Reading the interface of a minibinder against a Campylobacter protein

The starting design is a 67-residue minibinder that rests mainly through its second and fourth helices on its target, a C_GCAxxG_C_C family protein from Campylobacter.

Target sequence: MMSNEEIAQKFAEQNCAQMILARYAQHLGANEAQLMKLGFGLLGGMQEGSVCGAYLAAVLVLGLAYGDDKEKYNANLARFKEIYFKTQKSSICKEVLGHDLSKPDELEVIVQKGLFAKICPCAISDSMRALDQILEFNEN

Starting binder: QLDELLRELARKFPFMSFVMRKLLARMTPEEKREFFRSLQEQGVENAWDILAKVLRAARERRRKRHG

This is the structural model for those sequences.
Amino acid sequence: MMSNEEIAQKFAEQNCAQMILARYAQHLGANEAQLMKLGFGLLGGMQEGSVCGAYLAAVLVLGLAYGDDKEKYNANLARFKEIYFKTQKSSICKEVLGHDLSKPDELEVIVQKGLFAKICPCAISDSMRALDQILEFNEN
Amino acid sequence: QLDELLRELARKFPFMSFVMRKLLARMTPEEKREFFRSLQEQGVENAWDILAKVLRAARERRRKRHG
Repeated sequence: MMSNEEIAQKFAEQNCAQMILARYAQHLGANEAQLMKLGFGLLGGMQEGSVCGAYLAAVLVLGLAYGDDKEKYNANLARFKEIYFKTQKSSICKEVLGHDLSKPDELEVIVQKGLFAKICPCAISDSMRALDQILEFNEN
Repeated sequence: QLDELLRELARKFPFMSFVMRKLLARMTPEEKREFFRSLQEQGVENAWDILAKVLRAARERRRKRHG
């Protein structure tokens, strides 16, 4: 698994949803280019400080893996939530950051304090860790 | 030169570019020049640190005008 420092570096190059979708694309037999298009608008809590892209991407990954079996999907989503929320207090971007990035004054504070680099990598890591367990994913 | 830097930033760092666009409208012309001069000198890979420094300086200037 990538360290939080490695995730922070990659975060400058991709949004958090795109990072998570890209990680599982080949394993799930999905078209990575199409997944990058789907993840594009999820940045910044759908650009509104709403649902965190790390959480949304996990919902989509589980959909790719289990979306044709409602009972299996629901069971694995429940398991994802159980693991993810042991370490994350919320799935809402503005709640995790403590600031609403859709408001310019608050976005300024987020940038001044470096909160994107301090907080978002943890959410990405926690989402990937939960998905790795559920999907029995290994990077090699 | 400025347009080229902005295009490079958007290609390499789409999230940073998104954040920058939201904040540029709040900057004075002097603050924008400072940001882009620093970006040109230090490279777009340092954009987060440069933006943070410019915003801190701008907040300090606003505080002094109100104090």

On binder helix 2, Phe15, Phe18, Val19 and Leu23 cover a largely hydrophobic surface that includes target Leu43, Leu107 and Phe116. Helix 4 lies against target Glu108, Val111 and Gln112, while binder Arg26 and Arg62 pair with acidic target side chains. Every structure here, and every verdict on whether binding rises, falls or holds, is computed rather than measured.

Binder Leu55, on helix 4, touches target Glu108, Val111 and Gln112. If the design acquires Leu55→Val, which way does binding move? Upward, the prediction says. Valine keeps only the contact with Glu108, while binder Leu23 reaches target Val111, binder Trp48 leaves it, and binder Arg59 settles against target Glu108. A shorter side chain may let its neighbors fit better. This mutant becomes the baseline, the best design so far, on which further edits are made.

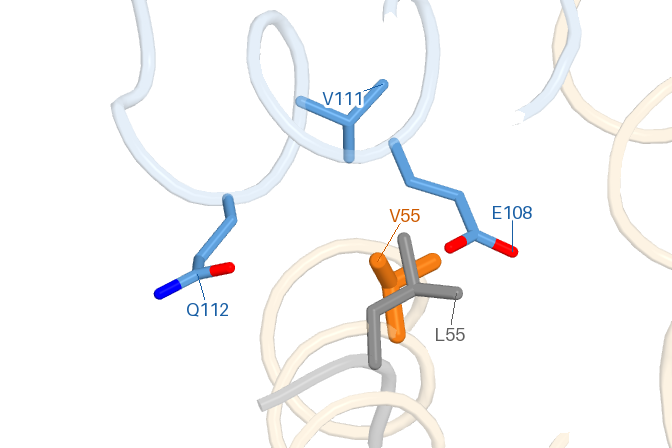
Leu55→Val, with the old side chain gray, the new one orange, and target Glu108, Val111 and Gln112 blue. Throughout, dashed lines are the polar contacts of just the one model drawn; the discussion ignores those that don't recur across predictions.

Binder Met16 on helix 2 and Val54 on helix 4 have no lasting contact with the target. Is Met16→Tyr + Val54→Ala a gain in affinity? Yes, predicted affinity improves. Neither new residue engages the target, although binder Val55 now touches target Gln112. The contacts do little to explain the gain, and both edits pass into the baseline.

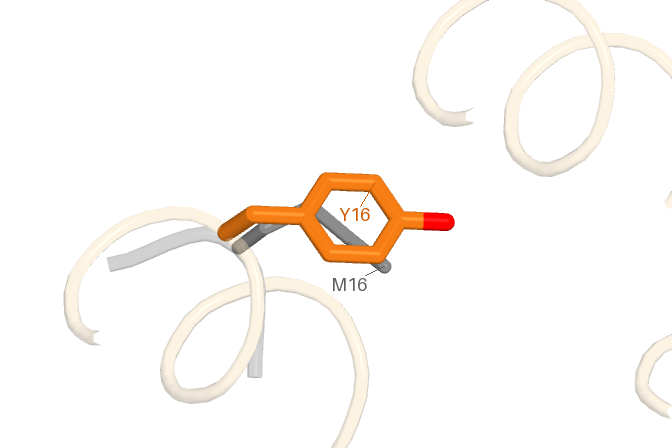
Met16→Tyr, with no target residue near enough to draw.

Binder Pro14, early in helix 2, only grazes the target around Glu13 and Asn15, and binder Leu51 on helix 4 rests on target Val111. Should Pro14→Met + Leu51→Phe go into affinity maturation? No, it is predicted to undermine binding badly. The binder shifts, with Met14 reaching target Phe116 and Phe51 staying on target Val111, while binder Val55 trades target Gln112 for Val111. Either larger side chain could be forcing a poorer fit.

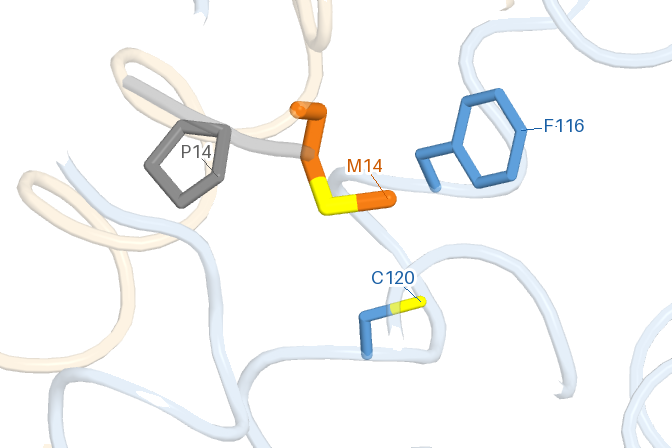
Pro14→Met near target Phe116 and Cys120, with the old binder laid onto the new pose.

Would Leu51→Met alone, replacing that same leucine on target Val111, improve our hit? No, it is a predicted setback. Methionine finds no stable contact. Branched leucine probably fills this spot better than a flexible, unbranched chain, even though both are hydrophobic.

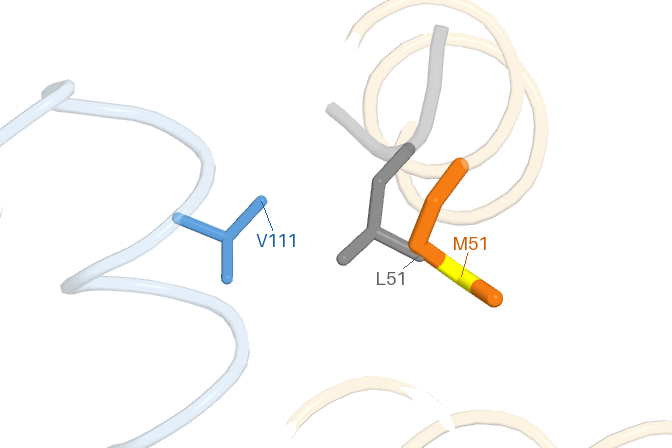
Leu51→Met beside target Val111.

Binder Gln1 sits in a loop with no regular target partner, and Ala52 on helix 4 just brushes target Val111 and Gln112. After Gln1→Gly + Ala52→Lys, does binding go down? Yes, computed binding falls. Gly1 stays unengaged, while Lys52 lies on target Val111 and makes a backbone hydrogen bond to target Gln112. Binder Trp48 regains Val111, but binder Leu51 loses it, so the new contacts may displace a more useful one.

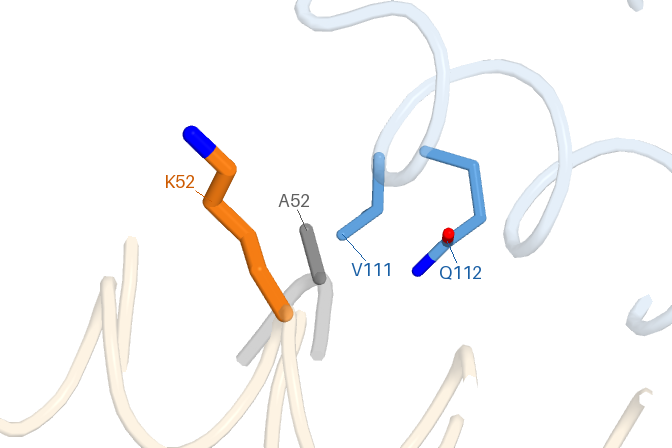
Ala52→Lys beside target Val111 and Gln112.

Further along helix 4 from the lightly engaged Ala52, binder Arg59 leans on target Glu108, forms a salt bridge with it and hydrogen-bonds to target Gln112. Which binds more strongly, Ala52→Tyr + Arg59→Leu or the baseline? The baseline, by a wide predicted margin. The mutant cannot be placed reliably on the target, so there are no contacts to read. Added bulk or lost charge could be responsible.

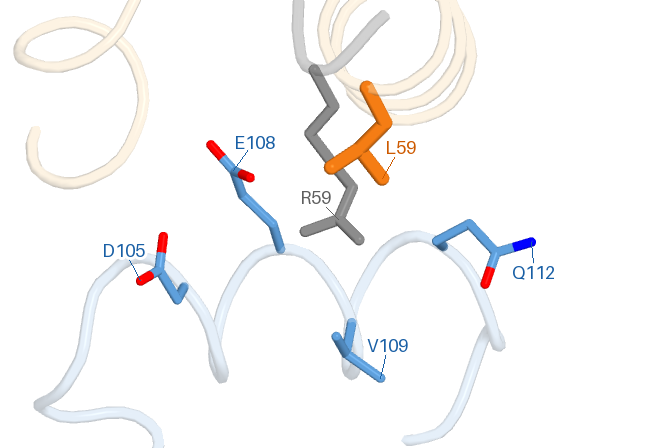
Arg59→Leu with target Asp105, Glu108, Val109 and Gln112.

Suppose the baseline takes only Arg59→Leu, giving up the arginine that holds target Glu108 and Gln112. Where does binding go? Probably nowhere, as the prediction stays about level. Leucine still lies against Glu108, and the lost polar bonds appear dispensable. That points to Tyr52, alone or combined with Leu59, as the trouble in the previous mutant. The baseline keeps Arg59.

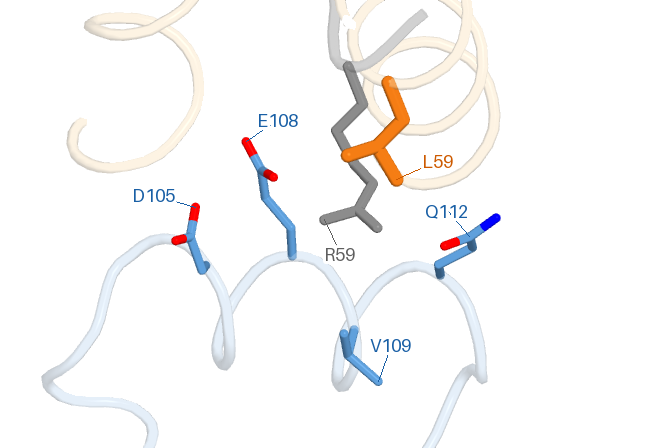
Arg59→Leu beside target Asp105, Glu108, Val109 and Gln112.

Binder Lys12 on helix 1 skims target Ala12, Glu13 and Gln14, while binder Val55 touches target Glu108 and Gln112. Does Lys12→His + Val55→Ile raise affinity? No, modelled affinity drops sharply. His12 remains peripheral, and Ile55 touches target Glu108 and Val111, losing Gln112. Extra bulk at 55 may undo the benefit of shortening leucine, though the histidine could also be to blame.

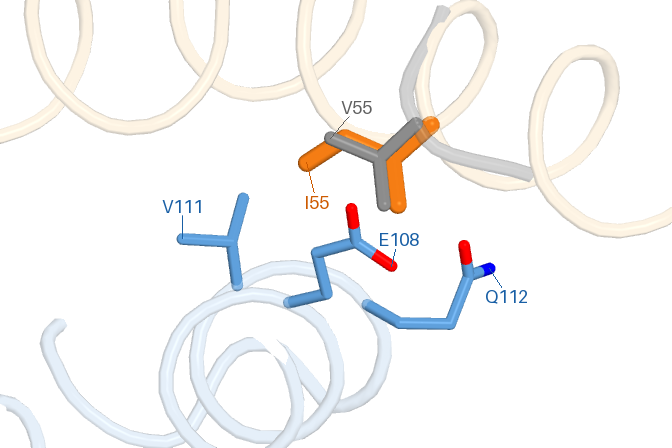
Val55→Ile beside target Glu108, Val111 and Gln112.

On binder helix 2, Pro14 meets the target only lightly, whereas Leu23 nestles against target Leu107, Glu108 and Val111. Is Pro14→Ile + Leu23→Glu worth carrying forward? No, binding is expected to suffer greatly, and no dependable bound arrangement emerges. A negative charge beside hydrophobic side chains and another glutamate is a plausible cause, but its effect cannot be separated from losing the proline.

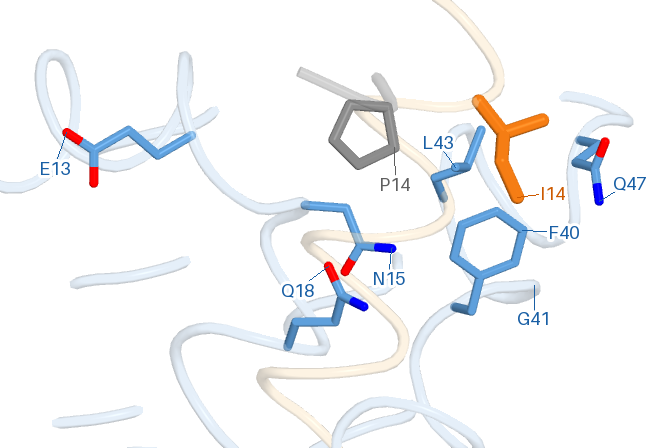
Pro14→Ile laid onto the earlier pose, near target residues including Glu13, Asn15, Phe40 and Leu43.

Binder Phe13, in a loop, touches target Ala12 and Glu13, and binder Phe15 covers target Phe11, Leu43, Gly44 and Phe116. Would swapping the baseline for Phe13→Lys + Phe15→Leu improve our hit? Yes, it is a predicted improvement. Lys13 forms a salt bridge with target Glu13, and Leu15 keeps target Leu43 and Phe116. Binder Pro14 gains target Gln14, while binder Phe18 loses target Leu101. Lysine may suit this acidic edge while leucine suffices for the hydrophobic patch, though neither is tested alone. Both edits join the baseline.

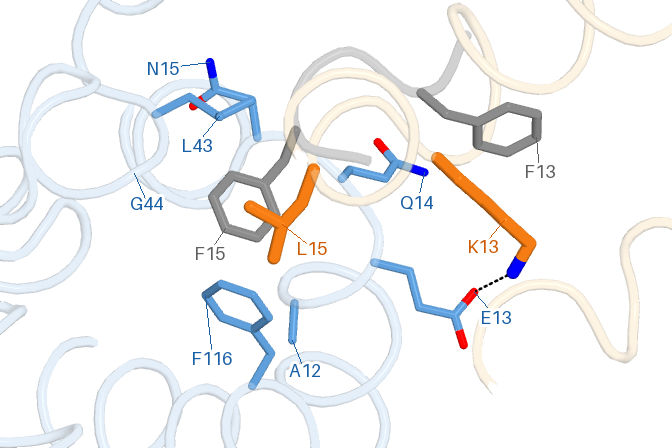
Phe13→Lys + Phe15→Leu near target residues including Glu13, Gln14, Leu43 and Phe116.

Binder Val19 on helix 2 sits against target Leu107 and Phe116. Which binds more strongly, Val19→Ile or the baseline? The baseline is predicted to be far stronger. Isoleucine keeps the same partners, but the binder loses the Lys13 salt bridge, the Leu15 contact with target Leu43, and the backbone hydrogen bond that Ala52 now makes to target Gln112. One extra carbon in a snug site may disturb the fit of both helices.

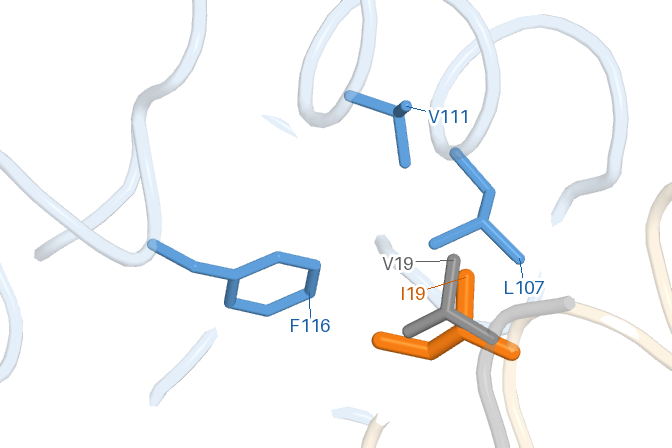
Val19→Ile beside target Leu107, Val111 and Phe116.

Binder Pro14 now rests on target Gln14 and Asn15, and binder Phe18 on target Leu43 and Gln47. With Pro14→Gly + Phe18→Trp, which way does binding move? Downward, according to the prediction. Trp18 adds target Leu101 and a hydrogen bond to target Gln47, but Gly14 makes only glancing contact. Binder Lys12 takes target Glu13 over from Lys13, which moves to target Phe40, and the Leu15 backbone bonds to that of target Phe11. This rearrangement may cost more than tryptophan offers.

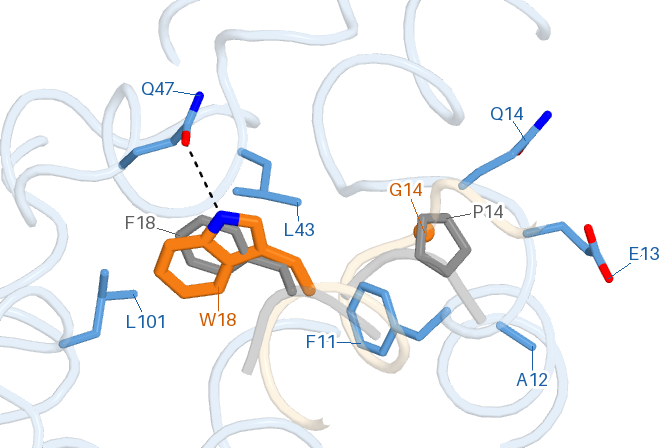
Pro14→Gly + Phe18→Trp near target residues including Gln14, Leu43, Gln47 and Leu101.

Pro14→Gly + Asn46→Asp replaces the same proline along with a binder loop residue that has no steady target partner. Is this a gain in affinity? No, computed affinity declines. Asp46 stays unengaged, and the rearrangement around Gly14 recurs. Binder Leu15 also loses target Leu43, and binder Ala52 its hydrogen bond. Flexible glycine may release a backbone that proline holds in shape.

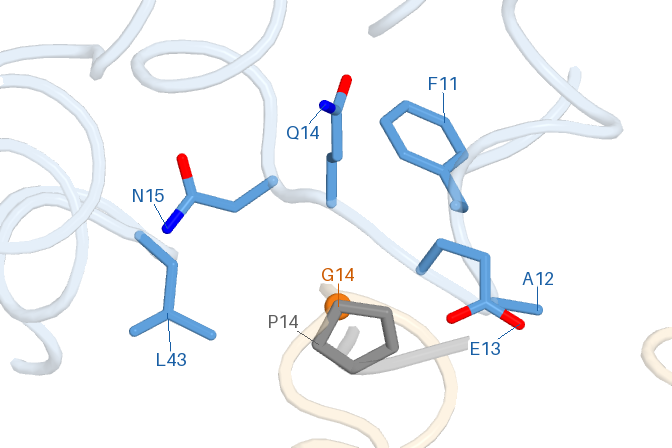
Pro14→Gly with target Phe11 through Asn15 and Leu43.

Binder Lys22 on helix 2 lies along target Leu107, and Pro14 still meets target Gln14 and Asn15. Should Pro14→Gly + Lys22→Arg go into affinity maturation? No, it seems to weaken modelled binding. Arg22 preserves the contact with Leu107, while the other contacts shift as in the previous mutant, again casting suspicion on glycine.

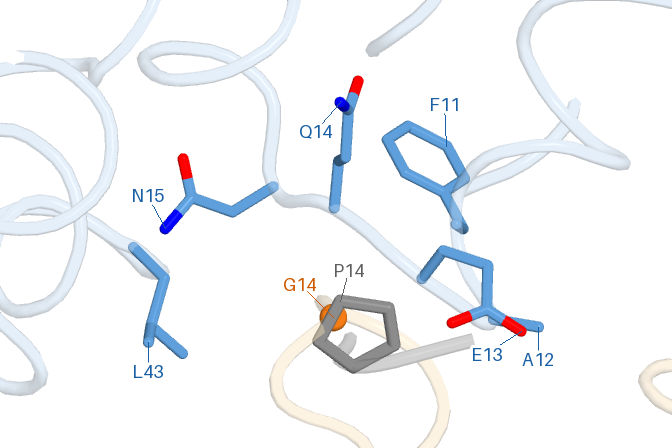
Pro14→Gly near target residues including Glu13, Gln14 and Asn15.

Pro14→Gly + Ala52→Lys replaces that proline and the alanine whose backbone bonds to target Gln112. Would this mutant improve our hit? No, the prediction is a setback. Lys52 keeps the bond and touches target Val111, which binder Leu51 again loses, and the region around Gly14 rearranges as before. Each edit repeats its earlier pattern, so both may contribute.

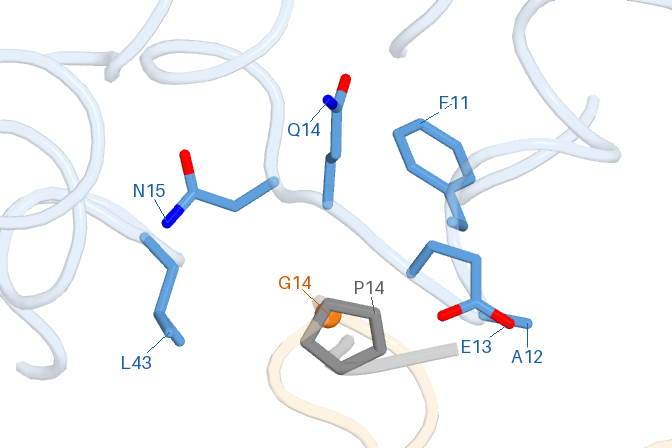
Pro14→Gly beside target Phe11 through Asn15 and Leu43.

Binder Lys13 pairs with target Glu13, and binder Val55 fits against target Glu108 and Gln112. After Lys13→Arg + Val55→Ser, does binding go down? Yes, it is expected to. Arg13 retains the salt bridge and Ser55 hydrogen-bonds to Gln112, but neither Ser55 nor binder Arg59 packs against Glu108. Binder Leu15 also leaves target Leu43, and the Ala52 bond goes. A small polar group may be a poor substitute for valine's packing, although the arginine is not cleared.

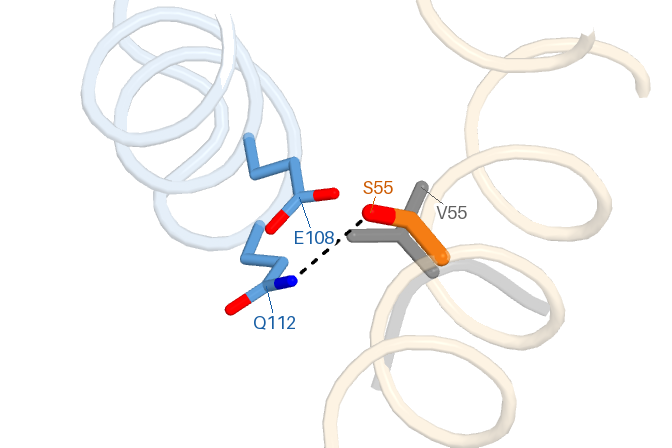
Val55→Ser beside target Glu108 and Gln112.

On helix 2, binder Leu23 touches target Leu107, Glu108 and Val111, while binder Arg26 rests on target Pro104 and forms salt bridges with target Asp105 and Glu108. Which binds more strongly, Leu23→Ile + Arg26→Asn or the baseline? The prediction favors the baseline. Ile23 keeps the same partners, but short, neutral Asn26 scarcely reaches Pro104 and forms no salt bridge. Lost charge pairing is the likelier cause, though the edits are not separated.

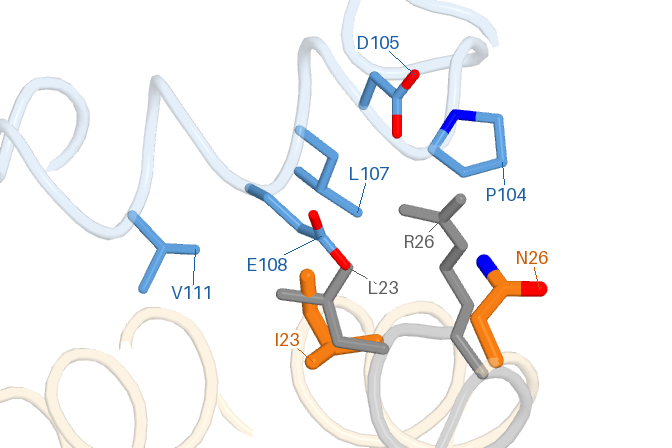
Leu23→Ile + Arg26→Asn with target Pro104, Asp105, Leu107, Glu108 and Val111.

The best design overall carries Phe13→Lys + Phe15→Leu + Met16→Tyr + Val54→Ala + Leu55→Val. It is predicted to bind far better than the start, and its interface is modelled with confidence.

Final binder: QLDELLRELARKKPLYSFVMRKLLARMTPEEKREFFRSLQEQGVENAWDILAKAVRAARERRRKRHG

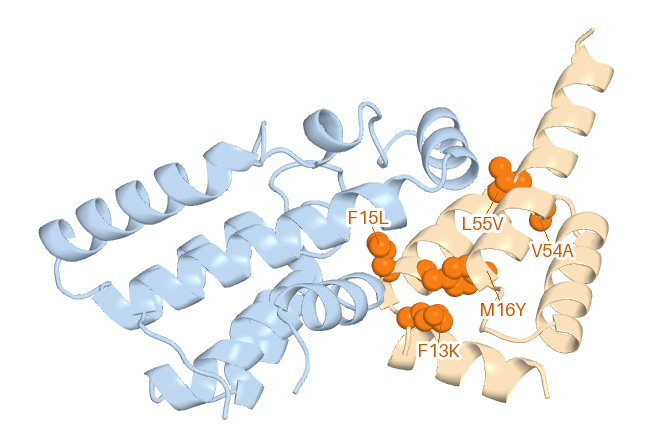
The whole final complex, with the target pale blue, the binder pale orange and side chains that differ from the start as orange spheres.

Against this target, the predictions favor a closely fitted hydrophobic center: binder Leu15, Phe18, Val19, Leu23, Trp48 and Leu51 over target Leu43, Leu107, Val111 and Phe116. Single edits give the clearest guidance on shape, preferring valine to isoleucine at binder position 19, leucine to methionine at 51, and valine to leucine at 55.

Around that center, they favor positive side chains facing the target's acids, with binder Lys13 at target Glu13 and binder Arg26 at target Asp105 and Glu108. Binder Arg59 and Arg62 also pair with Glu108, though leucine serves about as well at 59. Binder Arg56 and the backbone of Ala52 hydrogen-bond to target Gln112.

With less certainty, because these edits come in pairs, the predictions argue against replacing binder Pro14, enlarging Ala52, putting an acid at 23, shortening Arg26, or using serine or isoleucine at 55. Several mutants gain contacts and still lose predicted affinity, so judge each side chain by what it does to the fit of the whole interface.